# Design review: a minibinder against an archaeal DUF2283 protein

Target, a DUF2283 domain-containing protein from archaeon GW2011_AR19: MEKNYFYDEFSDRFMISCKKINEKIVGSVRVLNVTLDFANNGKIVNVEIRNISEYLSSLGLNSIALTDLEDAQLIFKKYKDGYILYFILKPKHGNIERIPFNVPMKQSLIIA

Starting binder, 81 residues: PEKTKSFSVGGINVEVTRKADGTLLIDIDAANPDALMDKNGELVLAAVLAISKETLDSLSFDEIVERIEEAFKELVEELQQ

Co-folded model of the target and the binder:
């Protein structure tokens, strides 16, 4: 019933979360068609991408049926010099796809 | 009440809003989208933004905006090298 992701076919928006119950959103960054929500522990916990079909097409992945996903996951990994953010899409039919979303950020500026 | 302040640096426009619930919204835009990309074609975010709730509560809105603006100035300087 409740999923950690949602695709709105009419507006072509994809929303995905790896937020845990004990994490509180303290801020959001909107840049181009992307919105990132940040939690109090410095983790990116939600991502919204508008025009997701155009984004996937730019990566050569326009065969993915976003209305027919079996599963999706948002993966956040912290590096020494930044972060890696990607999603894993598992359609009902076809291969599991890893969708990179590298957002280099200066981590040292403001950390709780 | 909601507070909003804006600045521009290196062709990048930034609008910072502190919502009534205390959360921070940062809108980043540019007339030329290439200003938002590094030399590898990856989207550049200014380093802003895992601010703890305790830090948000201890700083004035103007102080928060000043920190964000300084981060963007440093970023733009690095990109211009």
């Amino acid at each position: 019933m409740e999923k950690n992701y949602f695709y709105d076919e009419f507006s072509d928006r994809f929303m995905i979360s790896c937020k845990k119950i004990n994490e509180k959103i303290v801020g959001s960054v909107r840049v181009l068609n992307v919105t990132l929500d940040f939690a109090n522990n410095g983790k990116i916990v939600n991502v919204e991408i508008r025009n997701i079909s155009e984004y996937l097409s730019s990566l050569g992945l326009n065969s993915i049926a976003l209305t027919d996903l079996e599963d999706a996951q948002l993966i956040f990994k912290k590096y020494k010099d930044g972060y890696i953010l990607y999603f894993i899409l598992k359609p009902k039919h076809g291969n599991i796809e890893r969708i990179p979303f590298n957002v280099p950020m200066k981590q040292s500026l403001i950390i709780a | 009440p909601e507070k909003t302040k804006s600045f521009s640096v290196g062709g990048i426009n930034v609008e910072v809003t502190r919502k009534a619930d205390g959360t921070l919204l940062i809108d980043i835009d540019a007339a030329n989208p290439d200003a938002l990309m590094d030399k590898n074609g990856e989207l550049v975010l200014a380093a802003v933004l895992a601010i703890s709730k305790e830090t948000l509560d201890s700083l004035s809105f103007d102080e928060i905006v000043e920190r964000i603006e300084e981060a963007f100035k440093e970023l733009v300087e690095e990109l211009q090298q």

The binder's third strand pairs with target V26, S28 and R30 through backbone hydrogen bonds. The following loop covers target V31, L32, L36 and V103, and the helices reach the target's C-terminal tail. All structures and binding effects here are computed, not measured, and may be mistaken. Swaps always name binder residues, and the parent sequence is the best design so far.

## 1. M37K+L45F+S52M

Binder M37 grazes target L32, loop residue L45 touches target V31, L36 and V103, and helical S52 meets target A112. The predicted effect on binding is favorable, and this becomes the parent sequence. In a shifted pose, F45 meets target Y83 and P104, and M52 meets target G42, K78 and Y83. The larger hydrophobes plausibly bury more surface, though no swap is isolated.

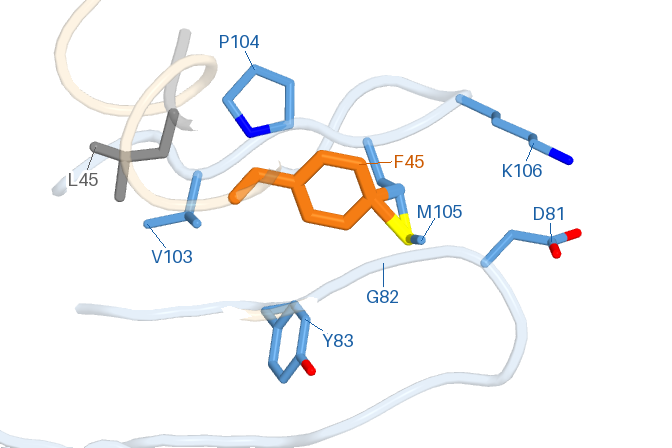
L45F near target Y83, V103 and P104, with the old side chain gray, the new one orange and target residues blue. Only one of the repeated predictions is pictured each time, with dashes for its possible hydrogen bonds; the description keeps to bonds found in a majority of the models.

## 2. L24F+L43V

Binder L24 pairs with target V26 and S28; L43 brushes target V31. With these swaps, the modelled complex seems just as tightly bound, so the parent stays. F24 keeps the backbone bonds, and V43 gives up only a marginal contact.

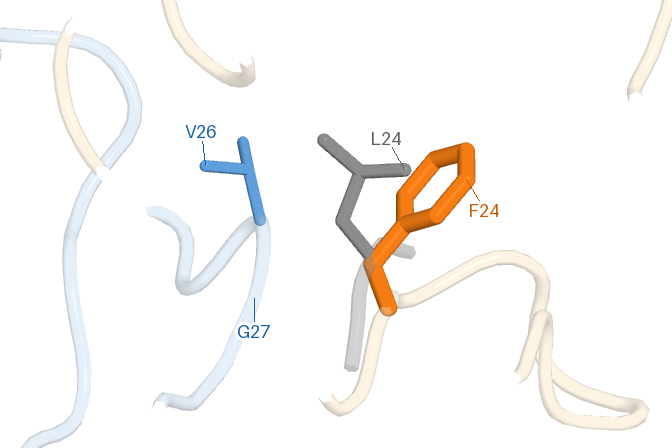
L24F beside target V26 and G27.

## 3. L24R+D27E+N40D

Besides L24's pairing, binder D27 forms a salt bridge with target R30, and N40 skims target V31 through N33. Swap these in and the variant is predicted to bind like the parent, which stays. R24 still pairs and E27 keeps the bridge, suggesting either acid serves. D40 has no lasting contact.

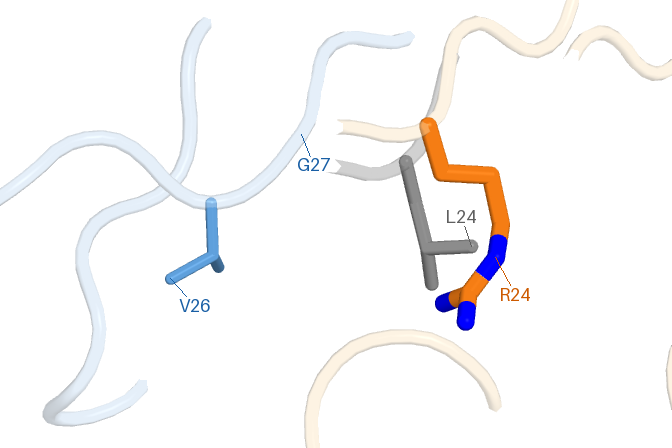
L24R beside target V26 and G27.

## 4. I26K+F45Y

Binder I26 pairs with target S28 and R30 and rests on target V29; F45 meets target Y83 and P104. The prediction is a major setback. K26 retains those contacts, while Y45 moves to target V31 and V34. A new charge and a hydroxyl may both suit these nonpolar surroundings poorly.

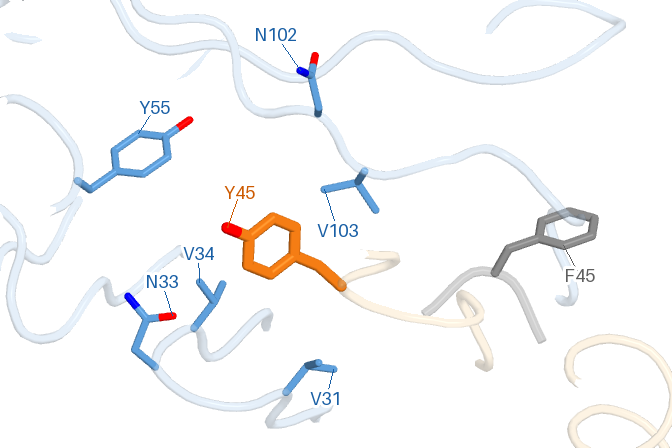
F45Y near target V31, V34 and V103, with the old binder overlaid on the new pose.

## 5. L24M+L25D

Binder L24 supplies strand pairing, and L25 only brushes target S28. These swaps seem to leave predicted affinity where it was, and the parent stays. Both positions keep their contacts. Position 24 apparently works through its backbone, whatever the side chain.

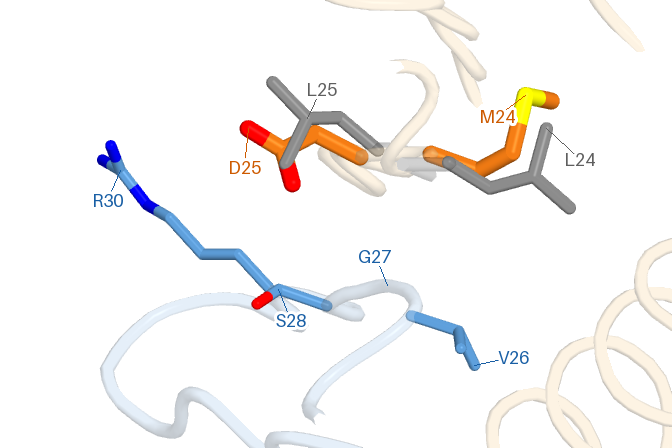
L24M+L25D opposite target V26, S28 and R30.

## 6. I28S+L36Y+F45A

Binder I28 pairs with target R30 and covers target V31, L36 touches target L32, and F45 meets target Y83 and P104. The computed effect is unfavorable. S28 hydrogen-bonds to the target R30 backbone but leaves V31, and A45 hardly reaches the target. Y36 gains target V31, probably too little to replace the lost hydrophobic bulk.

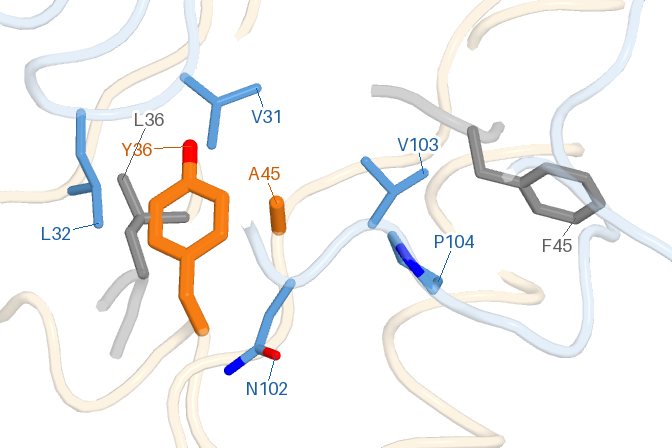
F45A and L36Y near target V31, L32 and V103, with the old binder overlaid on the new pose.

## 7. L25R+A46S

Binder L25 grazes target S28, and A46, in the first helix, has no stable contact. The predicted effect is favorable, making this the parent sequence. R25 lies against target S28, though near the like-charged R30, and S46 stays uninvolved. The benefit may be indirect: as the pose shifts, binder I28 gains a backbone bond to target L32, and binder D29 a salt bridge to target R30.

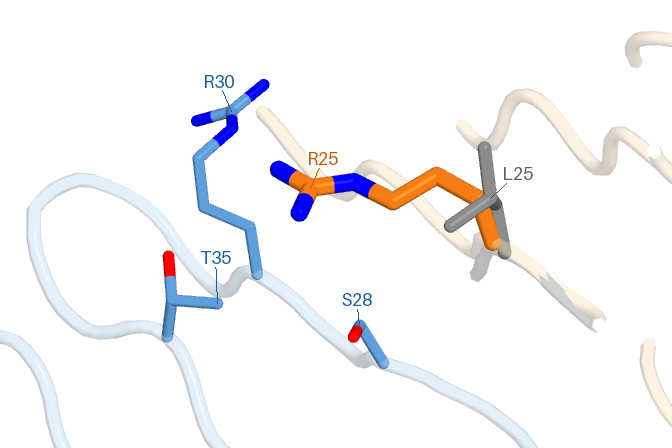
L25R near target S28, R30 and T35.

## 8. A30Q+L49I+K53R

Binder A30 skims target L32, and L49 contacts target F38, I44 and Y83. Binder K53 lies against target I110 and I111, near the like-charged K78. With these swaps, the modelled complex seems more loosely bound. I49 loses target I44, and R53 trades the tail isoleucines for a hydrogen bond to target Y83. Reduced nonpolar contact is a plausible cause.

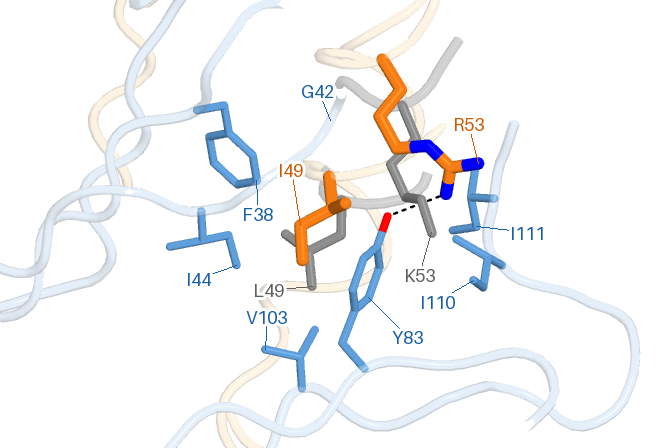
L49I and K53R among target F38, I44, Y83, I110 and I111.

## 9. D29T+A31V+V44I

Binder D29 bridges to target R30, A31 makes no lasting contact, and V44 brushes target V31. Swap these in and the design ends up a weaker predicted binder. Neutral T29 loses the salt bridge, the likeliest cost, while the other swaps add no contacts of their own.

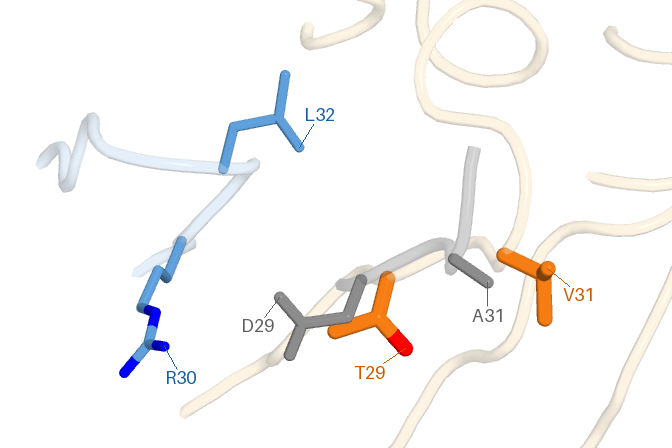
D29T and A31V near target R30 and L32.

## 10. L43P+A50P+T55G

Binder L43 lightly touches target V31, L32, V34 and N102, A50 grazes target I110, and T55 is uninvolved. The prediction is a large improvement, and this becomes the parent sequence. P43 nestles against target V31 and F101, and its backbone bonds to target Q107, which binder D38 and V44 now also engage. Proline may stiffen the loop in a useful shape. P50 and G55 make no stable contacts but could contribute to the changed pose.

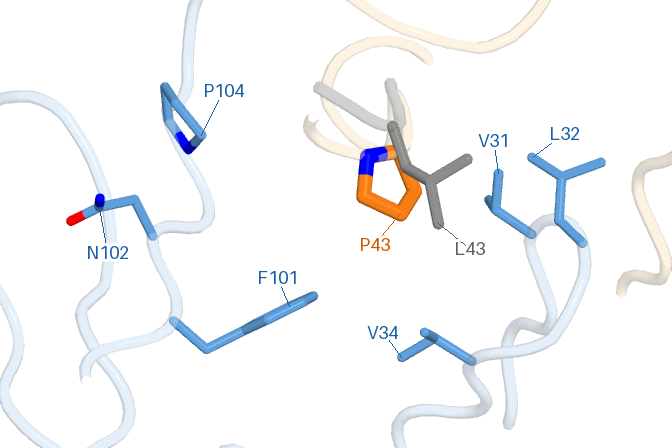
L43P near target V31, V34 and F101.

## 11. D29M+L36I+K39M

Binder D29 bridges to target R30, L36 covers target V31 and L32, and K39 skims target S108 and I110. These swaps seem to leave predicted affinity far lower. M29 and M39 have no lasting contacts, I36 keeps only target L32, and binder D38 releases target Q107. Losing the acid at 29 again accompanies a decline, though the loosened loop probably matters too.

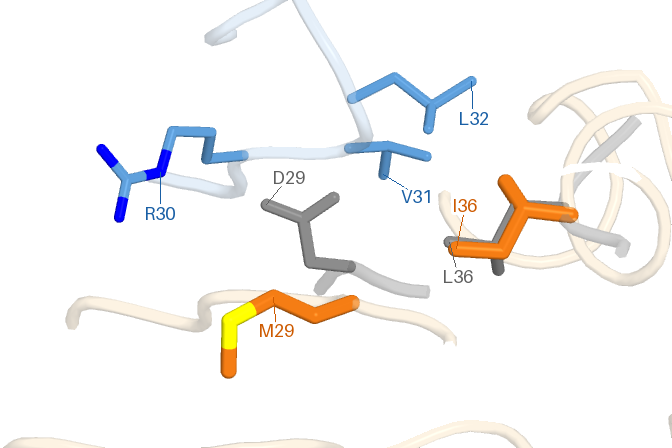
L36I and D29M near target R30, V31 and L32.

## 12. D27R+I28K+K39V

Binder D27 bridges to target R30, I28 pairs with target R30 and L32 while covering V31, and K39 skims the target's tail. The computed effect is strongly unfavorable. No reliable binding arrangement emerges, so new contacts cannot be read. R27 would plausibly repel target R30, and K28 would put charge on a hydrophobic patch.

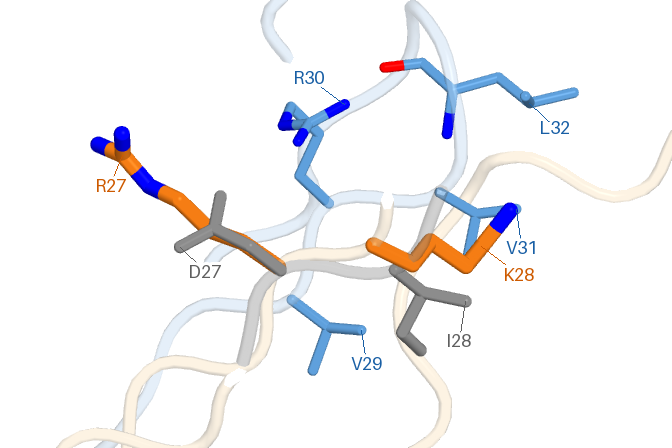
I28K and D27R near target V29 through L32, with the variant overlaid on the parent's pose.

## 13. S46W+L49V+M52S

In the first helix, binder S46 now contacts target K106 and Q107. L49 meets target F38, Y83, V103 and M105, and M52 covers target G27, V29 and F38. The predicted effect is highly unfavorable. W46 loses a backbone bond to target Q107 and moves to P104, V49 reaches only target F38 and L109, and S52 merely grazes the tail. Shorter side chains at 49 and 52 probably underfill the hydrophobic face.

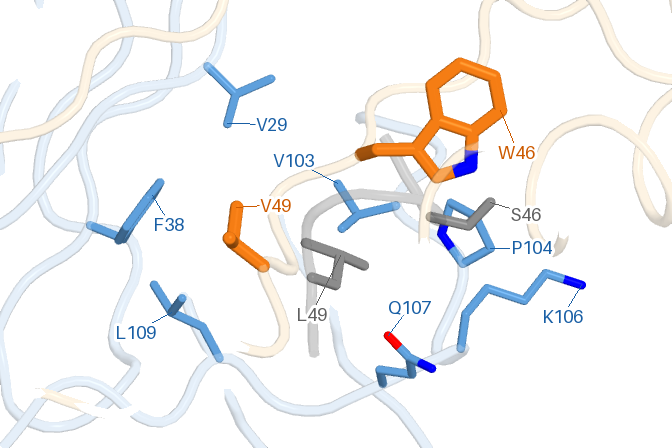
L49V and S46W near target F38, V103, P104 and Q107.

## 14. F45K+M52L

Binder F45 now sits among target V29, V31, V34, L36, F101 and V103, its backbone bonded to target Q107. M52 covers target G27, V29 and F38. With these swaps, the modelled complex seems much more loosely bound. K45 retains only target L36, and L52 loses target V29. A charged, flexible lysine is likely a poor substitute for the ring in this pocket.

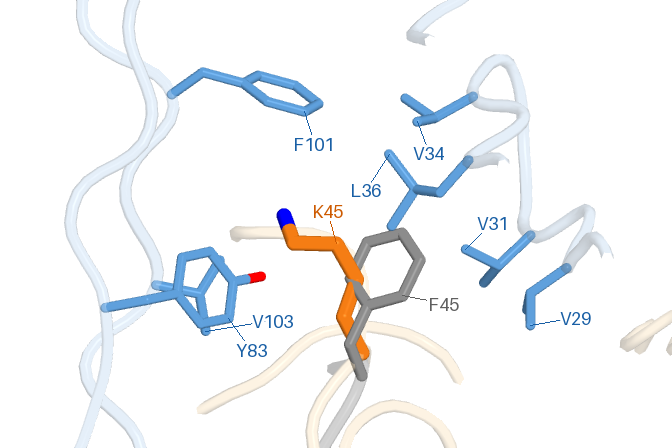
F45K among target V29, V31, V34, L36, F101 and V103.

## 15. I12L+E42L

Binder I12, in the second strand, grazes target L109, and loop residue E42 skims target F101, N102 and Q107. Swap these in and the design ends up a far weaker predicted binder. L12 loses contact, L42 settles on target Y55 and L59, and binder D38 and P43 lose their bonds to target Q107. The new hydrophobe may drag the loop out of place.

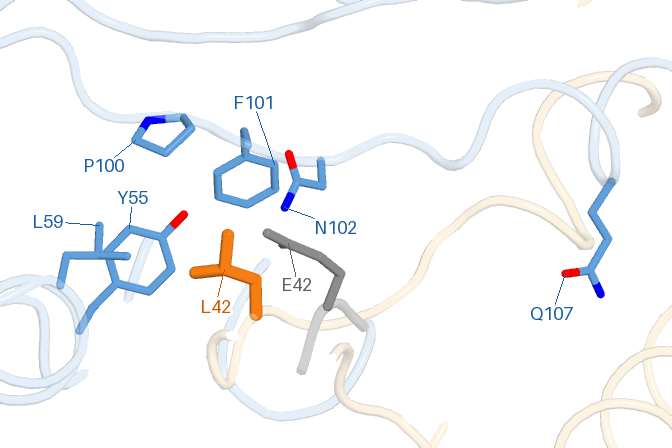
E42L near target Y55, L59, F101 and Q107.

## 16. F45Y+E78V

Binder F45 fills the hydrophobic pocket, and E78, in the second helix, brushes target Q107 and S108. The prediction is a severe setback. Y45 keeps only target V31 and V34 and loses the bond to target Q107, while V78 grazes target K106. Both tyrosine variants fare poorly, suggesting the hydroxyl is unwelcome, although neither tests it alone.

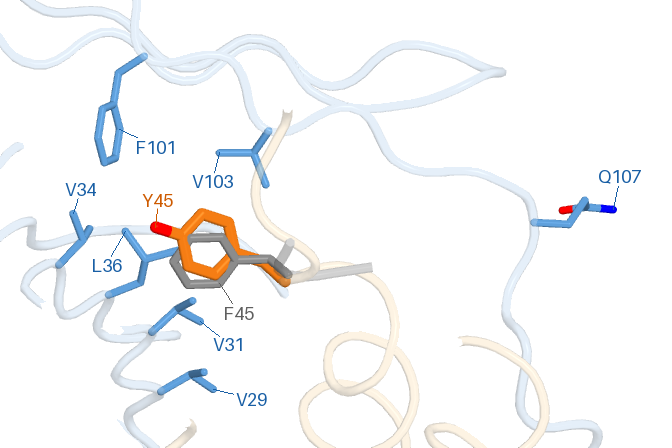
F45Y among target V29, V31, V34, F101 and V103.

## The final design and what the target wants

Variant 10 is the best overall, predicted to bind far better than the start. It carries L25R, M37K, L43P, L45F, A46S, A50P, S52M and T55G.

Final binder: PEKTKSFSVGGINVEVTRKADGTLRIDIDAANPDALKDKNGEPVFSAVLPIMKEGLDSLSFDEIVERIEEAFKELVEELQQ

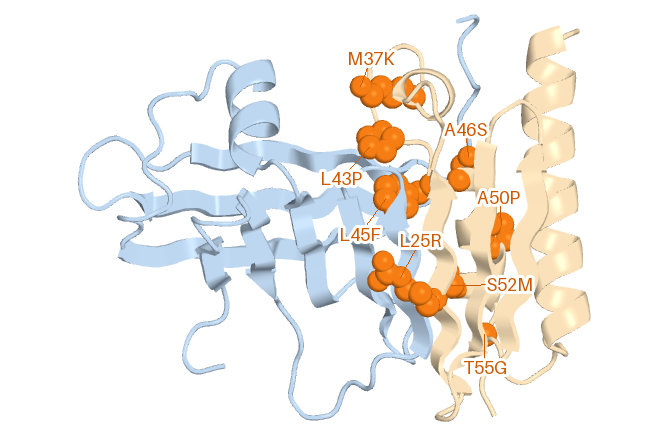
The whole final complex, with the target pale blue, the binder pale orange and changed side chains as orange spheres.

The predictions favor a binder strand, positions 24 to 28, paired along target V26 through L32. Position 24 tolerates varied side chains. Positions 26 and 28 do best as hydrophobes over target V29 and V31, and 27 and 29 as acids facing target R30.

In the loop, they favor leucine at 36 over target V31 and L32, proline at 43, and phenylalanine at 45 in the pocket around target V34, F101 and V103. Binder D38 and the backbone at 43, 45 and 46 hold target Q107. The first helix does best with small S46 and with L49 and M52 against target F38, while binder L75 and L79 cover target L109 in the tail.

The predictions disfavor lysine at 26 or 28, losing either acid, tyrosine, lysine or alanine at 45, leucine at 42, tryptophan at 46, and shorter side chains at 49 and 52. Every variant combines swaps, so these individual preferences remain inferences.